# Side-chain requirements of a minibinder for Helicobacter PurS

The target is PurS from Helicobacter, a subunit of the purine biosynthesis enzyme phosphoribosylformylglycinamidine synthase. The site considered here comprises a stretch of helix, the loop leading into it, and a second loop near the end of the chain.

Target sequence: MRAKIEISLKNGVLDPQAKTIFHALESLGFNCINDLKTKKIIELDLNINNKEEALNKAKEMSEMLLANPVIENYNIELLP

Starting binder, 70 residues in three helices: SESEEKYLEAYKALEEIYDEMVDEKGTADESAYELVQKYADEMYDAYRNGEDPSEYVEEAKEDMEEVFEQ

The predicted pose of the binder on its target:
């Protein structure tokens, strides 16, 4: 079963990568951007056939390693 | 928790150093962003290991100043 984990910064946390990308786009002449945010996507191919078990394992992985729980949120979607 | 607060303080100090340098130069580059990622990772590792992440703040400032001076 596949899981997609979307990781994003919490509200009020600065995203230096987004700032760098924003300034680079402005230097290339793209001055139409009001806001730029980055997100991280991690996809797992799990050897688990039960949806509830797969979701719980993905949550454990996210909380223990994949996301920084102090500054990041995560959202998990199970893929068909 | 007190450990989370120390980590957040160090991380915010790192962000402030970055923001000040970007404002002074009027631009941001990839070298400065890479330093932010390096020190953010070290601060988080210190937090997870029960160490003091604030120890990286001064080193980050010195390295950041060097990158922006080139």
């Amino acid at each position: 079963m596949r899981a997609k984990i979307e990781i994003s910064l919490k509200n009020g946390v600065l995203d230096p990568q987004a700032k760098t990308i924003f300034h680079a786009l402005e230097s290339l002449g793209f001055n139409c951007i009001n806001d730029l945010k980055t997100k991280k996507i991690i996809e797992l191919d799990l050897n688990i056939n039960n949806k509830e078990e797969a979701l719980n394992k993905a949550k454990e992985m996210s909380e223990m390693l994949l996301a920084n729980p102090v500054i990041e949120n995560y959202n998990i979607e199970l893929l068909p | 928790s007190e450990s989370e607060e120390k980590y957040l303080e160090a991380y915010k100090a790192l962000e402030e150093i970055y923001d000040e340098m970007v404002d002074e130069k009027g631009t941001a580059d990839e070298s400065a962003y890479e330093l932010v990622q390096k020190y953010a990772d070290e601060m988080y590792d210190a937090y997870r290991n029960g160490e003091d992440p604030s120890e990286y703040v001064e080193e980050a400032k010195e390295d950041m100043e060097e990158v922006f001076e080139q």

On the target, the first loop presents Gly12, Val13, Leu14 and Asp15; the helix Pro16, Gln17, Lys19, Thr20 and His23; and the second loop Asn68, Pro69, Val70 and Ile71. All structures and outcomes below are computed predictions, untested by experiment. Each candidate is compared with the current lead, initially the starting design, which cannot be placed reliably on the target.

## 1. Candidate E15L

According to the prediction, the E15L variant binds the target better than the starting design. A defined complex emerges, with Leu15 of the binder's first helix resting against target Leu14 and Pro16. These nonpolar residues probably accept a hydrocarbon neighbour more readily than a charged glutamate. This candidate becomes the current lead.

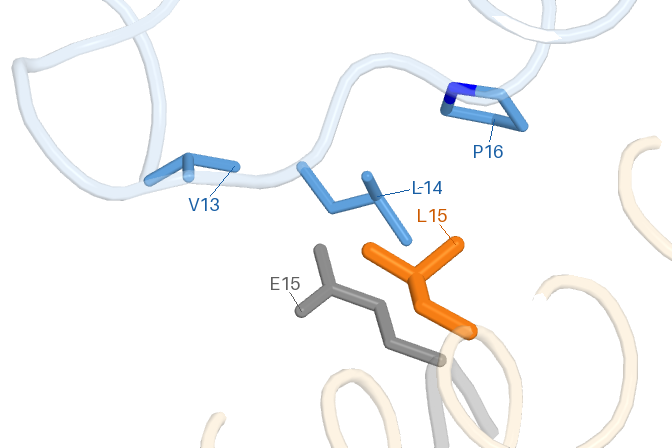
E15L is shown with the old side chain in gray, the new one in orange, and target Val13, Leu14 and Pro16 in blue. In every panel, a dashed line is a polar contact in that particular model; the description keeps to bonds found in a majority of the models.

## 2. Candidate L15W/D23R/Y33H/V36K

As modelled, L15W/D23R/Y33H/V36K is a large loss for binding, and no reliable complex remains. In the lead, binder Leu15, Tyr33 and Val36 all meet target Pro16, while Asp23 forms a salt bridge with target Lys19. Tryptophan may crowd the proline and arginine may repel the lysine, but the four effects cannot be separated. None of the changes is kept.

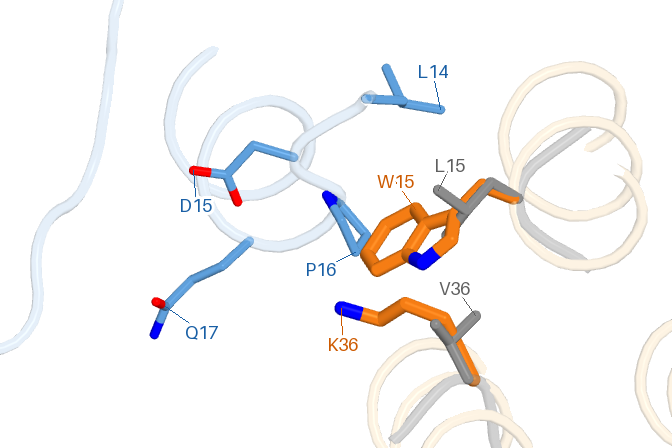
L15W and V36K are overlaid on the earlier design's pose, beside target Leu14, Asp15, Pro16 and Gln17.

## 3. Candidate K12N/L15A/D19F

Compared with the current lead, K12N/L15A/D19F produces tighter predicted binding. Whereas binder Lys12 had no stable partner, Asn12 hydrogen-bonds to the backbone of target Gly12 and Leu14. The smaller Ala15 still reaches target Leu14 and Pro16. Phe19 gives up aspartate's salt bridge to target Lys19 but lies across Leu14, Asp15, Pro16 and Lys19.

Nearby, binder Tyr11 gains contact with target Val13 and a hydrogen bond to the Leu14 backbone, while binder Leu8 leaves target Val70. Fuller coverage of the first loop plausibly explains the gain, and all three changes are carried forward.

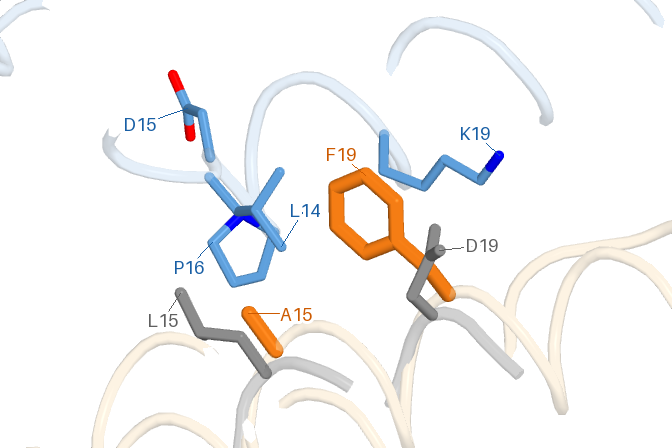
D19F and L15A are shown with target Leu14, Asp15, Pro16 and Lys19.

## 4. Candidate Q37M

The change Q37M is made in the second helix, and predicted binding is about the same. Neither glutamine nor methionine engages the target steadily here, and a new contact between binder Tyr18 and target Lys19 brings no evident benefit. The lead retains Gln37.

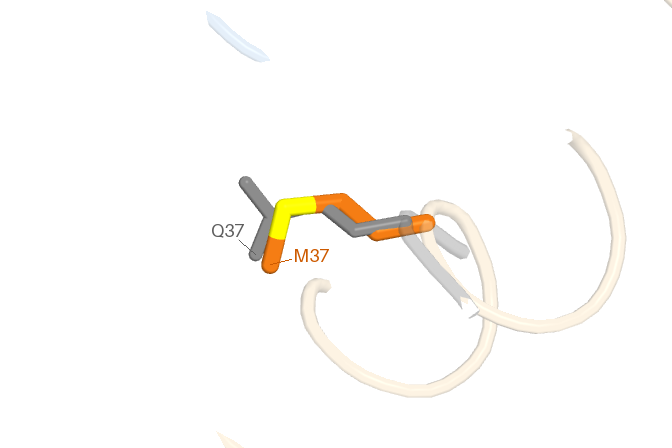
Q37M is shown, with no target residue near enough to draw.

## 5. Candidate Y47T

Here Y47T lowers predicted binding. Tyr47, on the binder's second helix, leans on target Val70, whereas threonine makes no lasting contact. The shorter side chain presumably cannot span the distance to this hydrophobic part of the second loop, and Tyr47 stays.

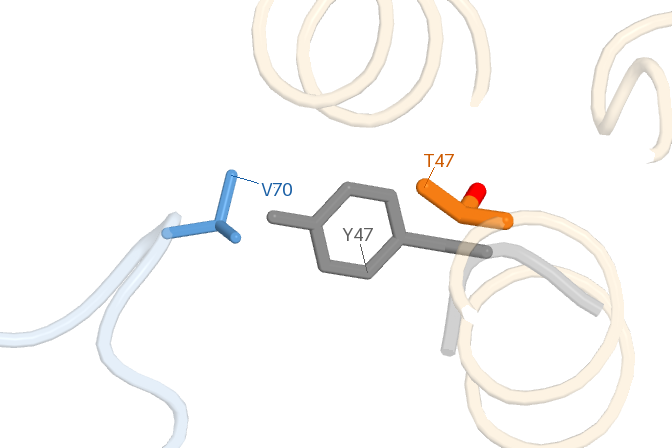
Y47T is shown beside target Val70.

## 6. Candidate E4M/Y7W/F19R

The E4M/Y7W/F19R variant is predicted to bind far worse than the current lead, with no dependable placement. In the lead, binder Glu4 and Tyr7 contact target Val70, and Tyr7 hydrogen-bonds to target Asn68. Tryptophan lacks tyrosine's hydroxyl, and replacing binder Phe19 with arginine would bring positive charge near target Lys19. Either could contribute, and the set is discarded.

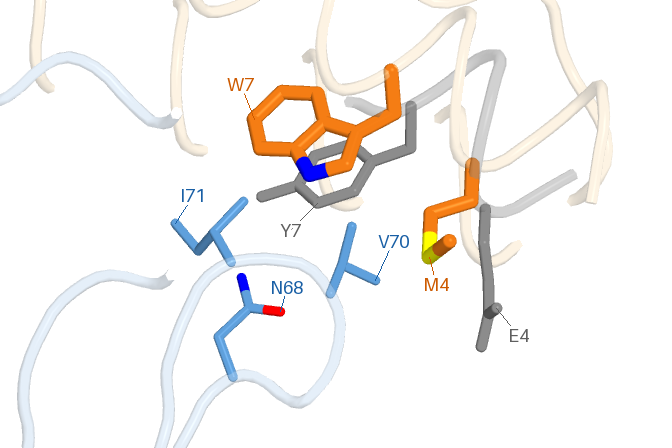
Y7W and E4M are shown with target Asn68, Val70 and Ile71.

## 7. Candidate Y11I/G26Y/Y33S

On the computed evidence, Y11I/G26Y/Y33S is a large loss for binding. Isoleucine loses binder Tyr11's contacts with target Val13, Ile71 and the Leu14 backbone. Ser33 only grazes target Thr20, where tyrosine covered Pro16 and Gln17. Binder Tyr26, like glycine, scarcely meets target His23. Removing two aromatic contacts is the likely cause, though neither is tested alone. The lead is unchanged.

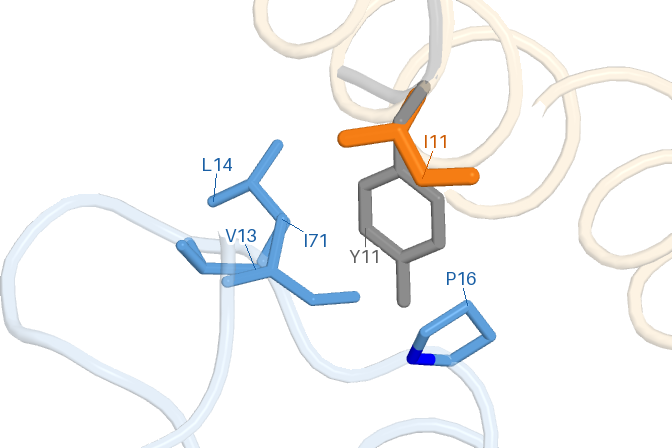
Y11I is shown among target Val13, Leu14, Pro16 and Ile71.

## 8. Candidate G26D

Relative to the current lead, G26D produces tighter modelled binding. Glycine in this binder loop only brushed target His23; aspartate hydrogen-bonds to it through both backbone and side chain, and binder Ala28 settles against it too. A carboxylate suits a histidine hydrogen-bond donor, which apparently outweighs the loss of binder Tyr11's bond to the target Leu14 backbone. Asp26 is retained.

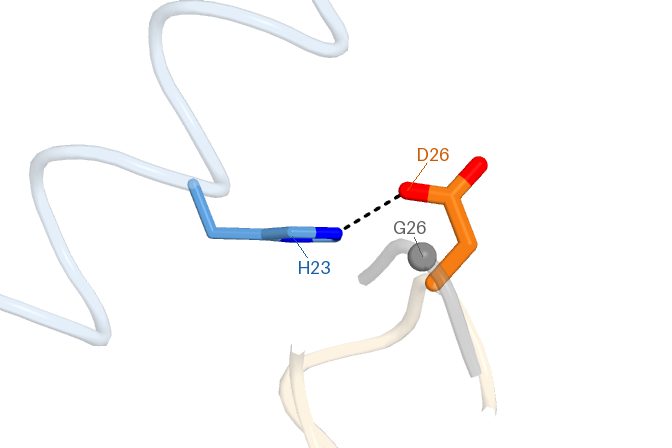
G26D is shown beside target His23.

## 9. Candidate M43A/E55K/E59K

The binder next receives M43A/E55K/E59K, and the predicted outcome is an improvement. These positions in the second and third helices make no steady target contact before or after. Binder Phe19 and Val36 lose contact with target Pro16, and binder Thr27 loses a backbone hydrogen bond to target His23. The contacts do not explain the gain, but all three changes enter the lead.

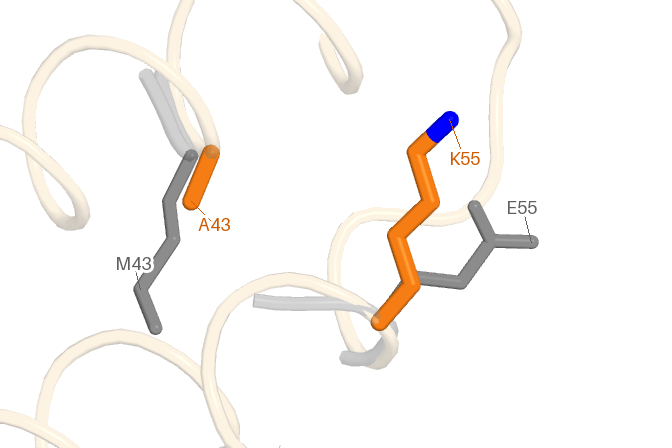
M43A and E55K are shown, with no target residue within drawing range.

## 10. Candidate L8V/Q37M/K61R/E69A

Here L8V/Q37M/K61R/E69A raises predicted binding. Met37 now rests on target Pro16, which glutamine only skimmed, and binder Asn12 and Glu16 close against target Leu14. Binder Val8 remains marginal to target Val70 and Ile71, while Arg61 and Ala69 have no stable partner across the interface. All four are kept, but none can be credited individually, particularly as Q37M alone was neutral earlier.

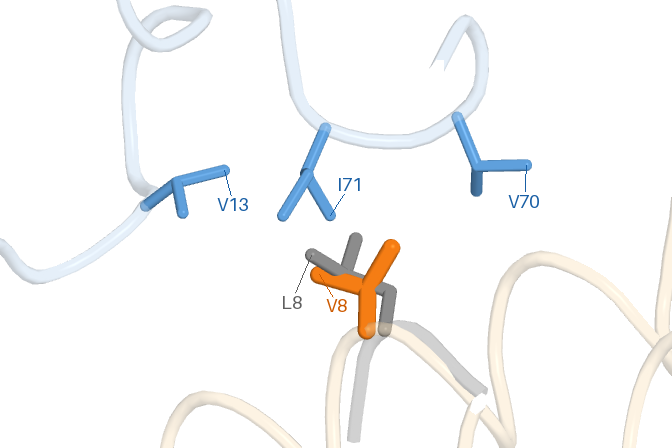
L8V is shown with target Val13, Val70 and Ile71.

## 11. Candidate F19G

According to the prediction, the F19G variant binds worse than the current lead. In this lead, binder Phe19 again spans target Leu14, Asp15, Pro16 and Lys19, whereas glycine hardly reaches even Lys19. This single change suggests that the ring's broad coverage matters, although glycine may also weaken the helix. Phe19 stays.

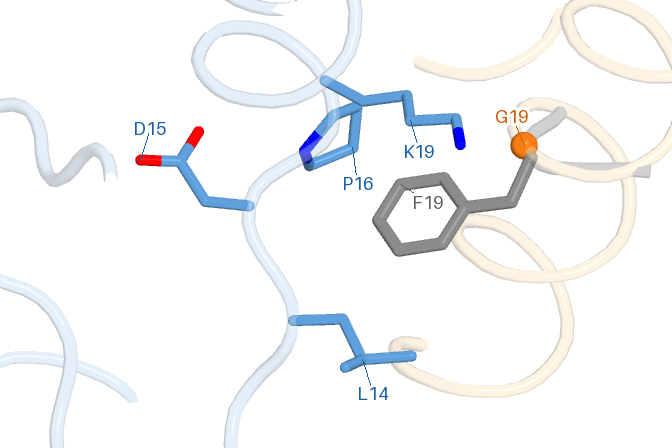
F19G is shown with target Leu14, Asp15, Pro16 and Lys19.

## 12. Candidate Y18F/F19D/K59E

As modelled, Y18F/F19D/K59E is a large loss for binding. Phe18 preserves contact with target Pro16 and Lys19 but lacks the hydroxyl that bonded to Thr20. Binder Asp19 touches only target Lys19, without recovering its earlier salt bridge, and position 59 remains off the interface. The lost packing and hydrogen bond probably act together, and the candidate is set aside.

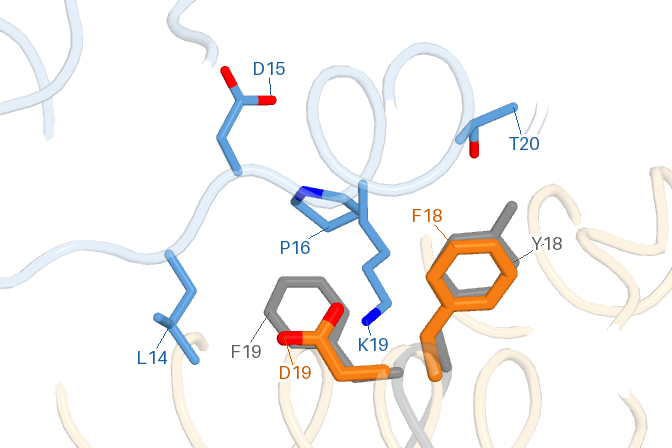
Y18F and F19D are shown with target Leu14, Asp15, Pro16, Lys19 and Thr20.

## 13. Candidate N12K/Y18F/D26G/M37Q

Against the current lead, N12K/Y18F/D26G/M37Q produces much looser predicted binding. The first three changes remove hydrogen bonds to the target's first-loop backbone, Thr20 and His23, respectively, and Gln37 largely withdraws from target Pro16. Other contacts shift both ways: binder Val36, for example, regains target Pro16 as binder Ala15 loses it. The polar anchors appear to matter collectively, and the lead stands.

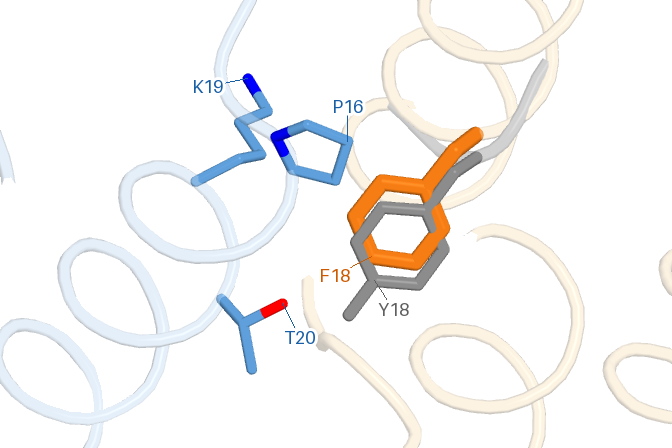
Y18F is shown with target Pro16, Lys19 and Thr20.

## 14. Candidate Y11E/N12W/Y33Q

The changes Y11E/N12W/Y33Q are made, and the computed outcome is a steep decline, leaving no credible binding mode. Glutamate would put charge where binder Tyr11 meets the nonpolar target Val13 and Ile71. Tryptophan is unlikely to reproduce binder Asn12's backbone-directed bonds, and glutamine removes a ring from target Pro16. These explanations remain conjecture, and nothing is carried forward.

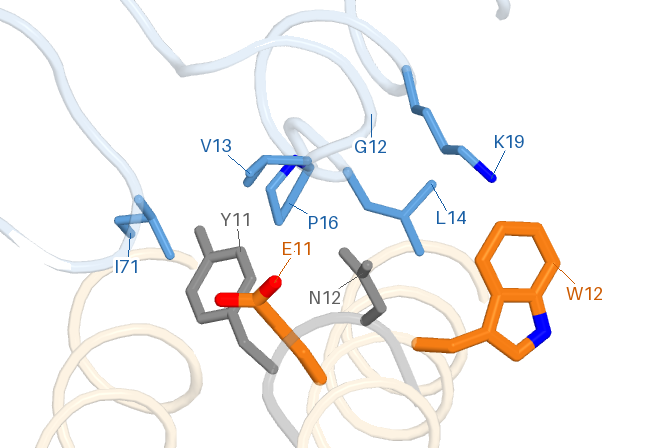
N12W and Y11E are shown with target Gly12, Val13, Leu14, Pro16, Lys19 and Ile71.

## 15. Candidate N12Q

Here N12Q keeps predicted binding roughly steady. Glutamine also bonds to the backbone of target Gly12 and Leu14, though without asparagine's packing against Leu14. Binder Tyr11 and Thr27 regain their hydrogen bonds, while Ala15 loses target Pro16. The amide seems to matter more than its exact reach, and the lead keeps Asn12.

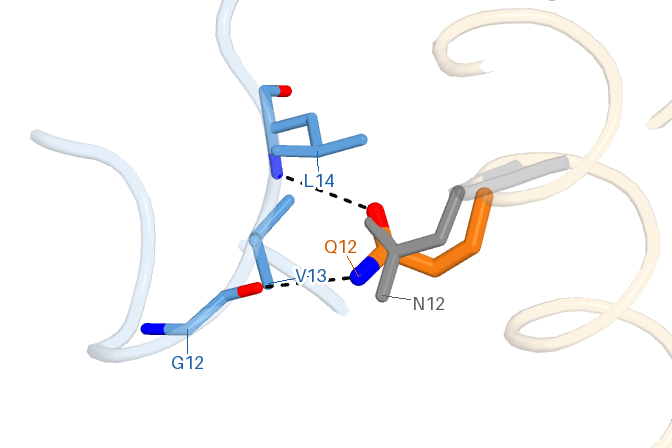
N12Q is shown with target Gly12, Val13 and Leu14.

## 16. Candidate V8L/E16Y/D23E/T27R

The V8L/E16Y/D23E/T27R variant is expected to bind worse than the current lead. Binder Tyr16 still meets target Leu14, Glu23 preserves the salt bridge to target Lys19, and binder Leu8 and Arg27 remain peripheral. Asn12 loses its packing against target Leu14, while Ala28 gains target His23. These small shifts do not clearly explain the decline, and the changes are dropped.

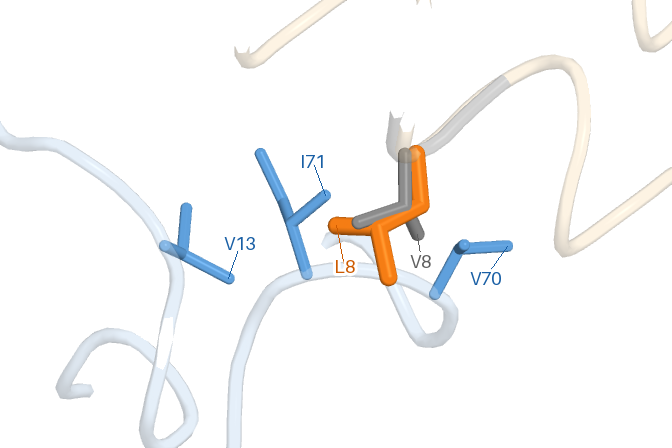
V8L is shown with target Val13, Val70 and Ile71.

## The resulting design and the preferences of the site

Candidate 10 is the best design overall, with a confidently modelled interface and far better predicted binding than the start. It carries L8V/K12N/E15A/D19F/G26D/Q37M/M43A/E55K/E59K/K61R/E69A.

Final sequence: SESEEKYVEAYNALAEIYFEMVDEKDTADESAYELVMKYADEAYDAYRNGEDPSKYVEKAREDMEEVFAQ

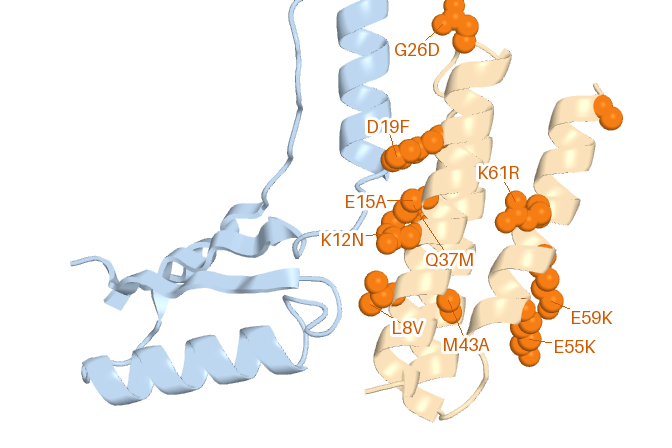
The whole final complex is shown with the target in pale blue, the binder in pale orange, and side chains that differ from the start as orange spheres.

The predictions favor a largely nonpolar, aromatic surface around target Leu14 and Pro16, made of a small residue at binder position 15, phenylalanine at 19, and tyrosines at 18 and 33. Further binder tyrosines hold the loops: Tyr11 bridges target Val13 and Ile71, while Tyr7, Tyr44 and Tyr47 together cover target Asn68 and Val70. The favored polar groups are an amide at binder position 12 for the target's first-loop backbone, a hydroxyl at 18 for Thr20, an acid at 23 for Lys19, and aspartate at 26 for His23.

Single changes support binder Phe19, Asp26, Tyr47 and a nonpolar residue at 15; the other preferences rest mainly on grouped changes or modelled contacts. The predictions argue against shortening the interface aromatics, placing charge at binder positions 11, 15 or 19, and introducing tryptophan at 7, 12 or 15.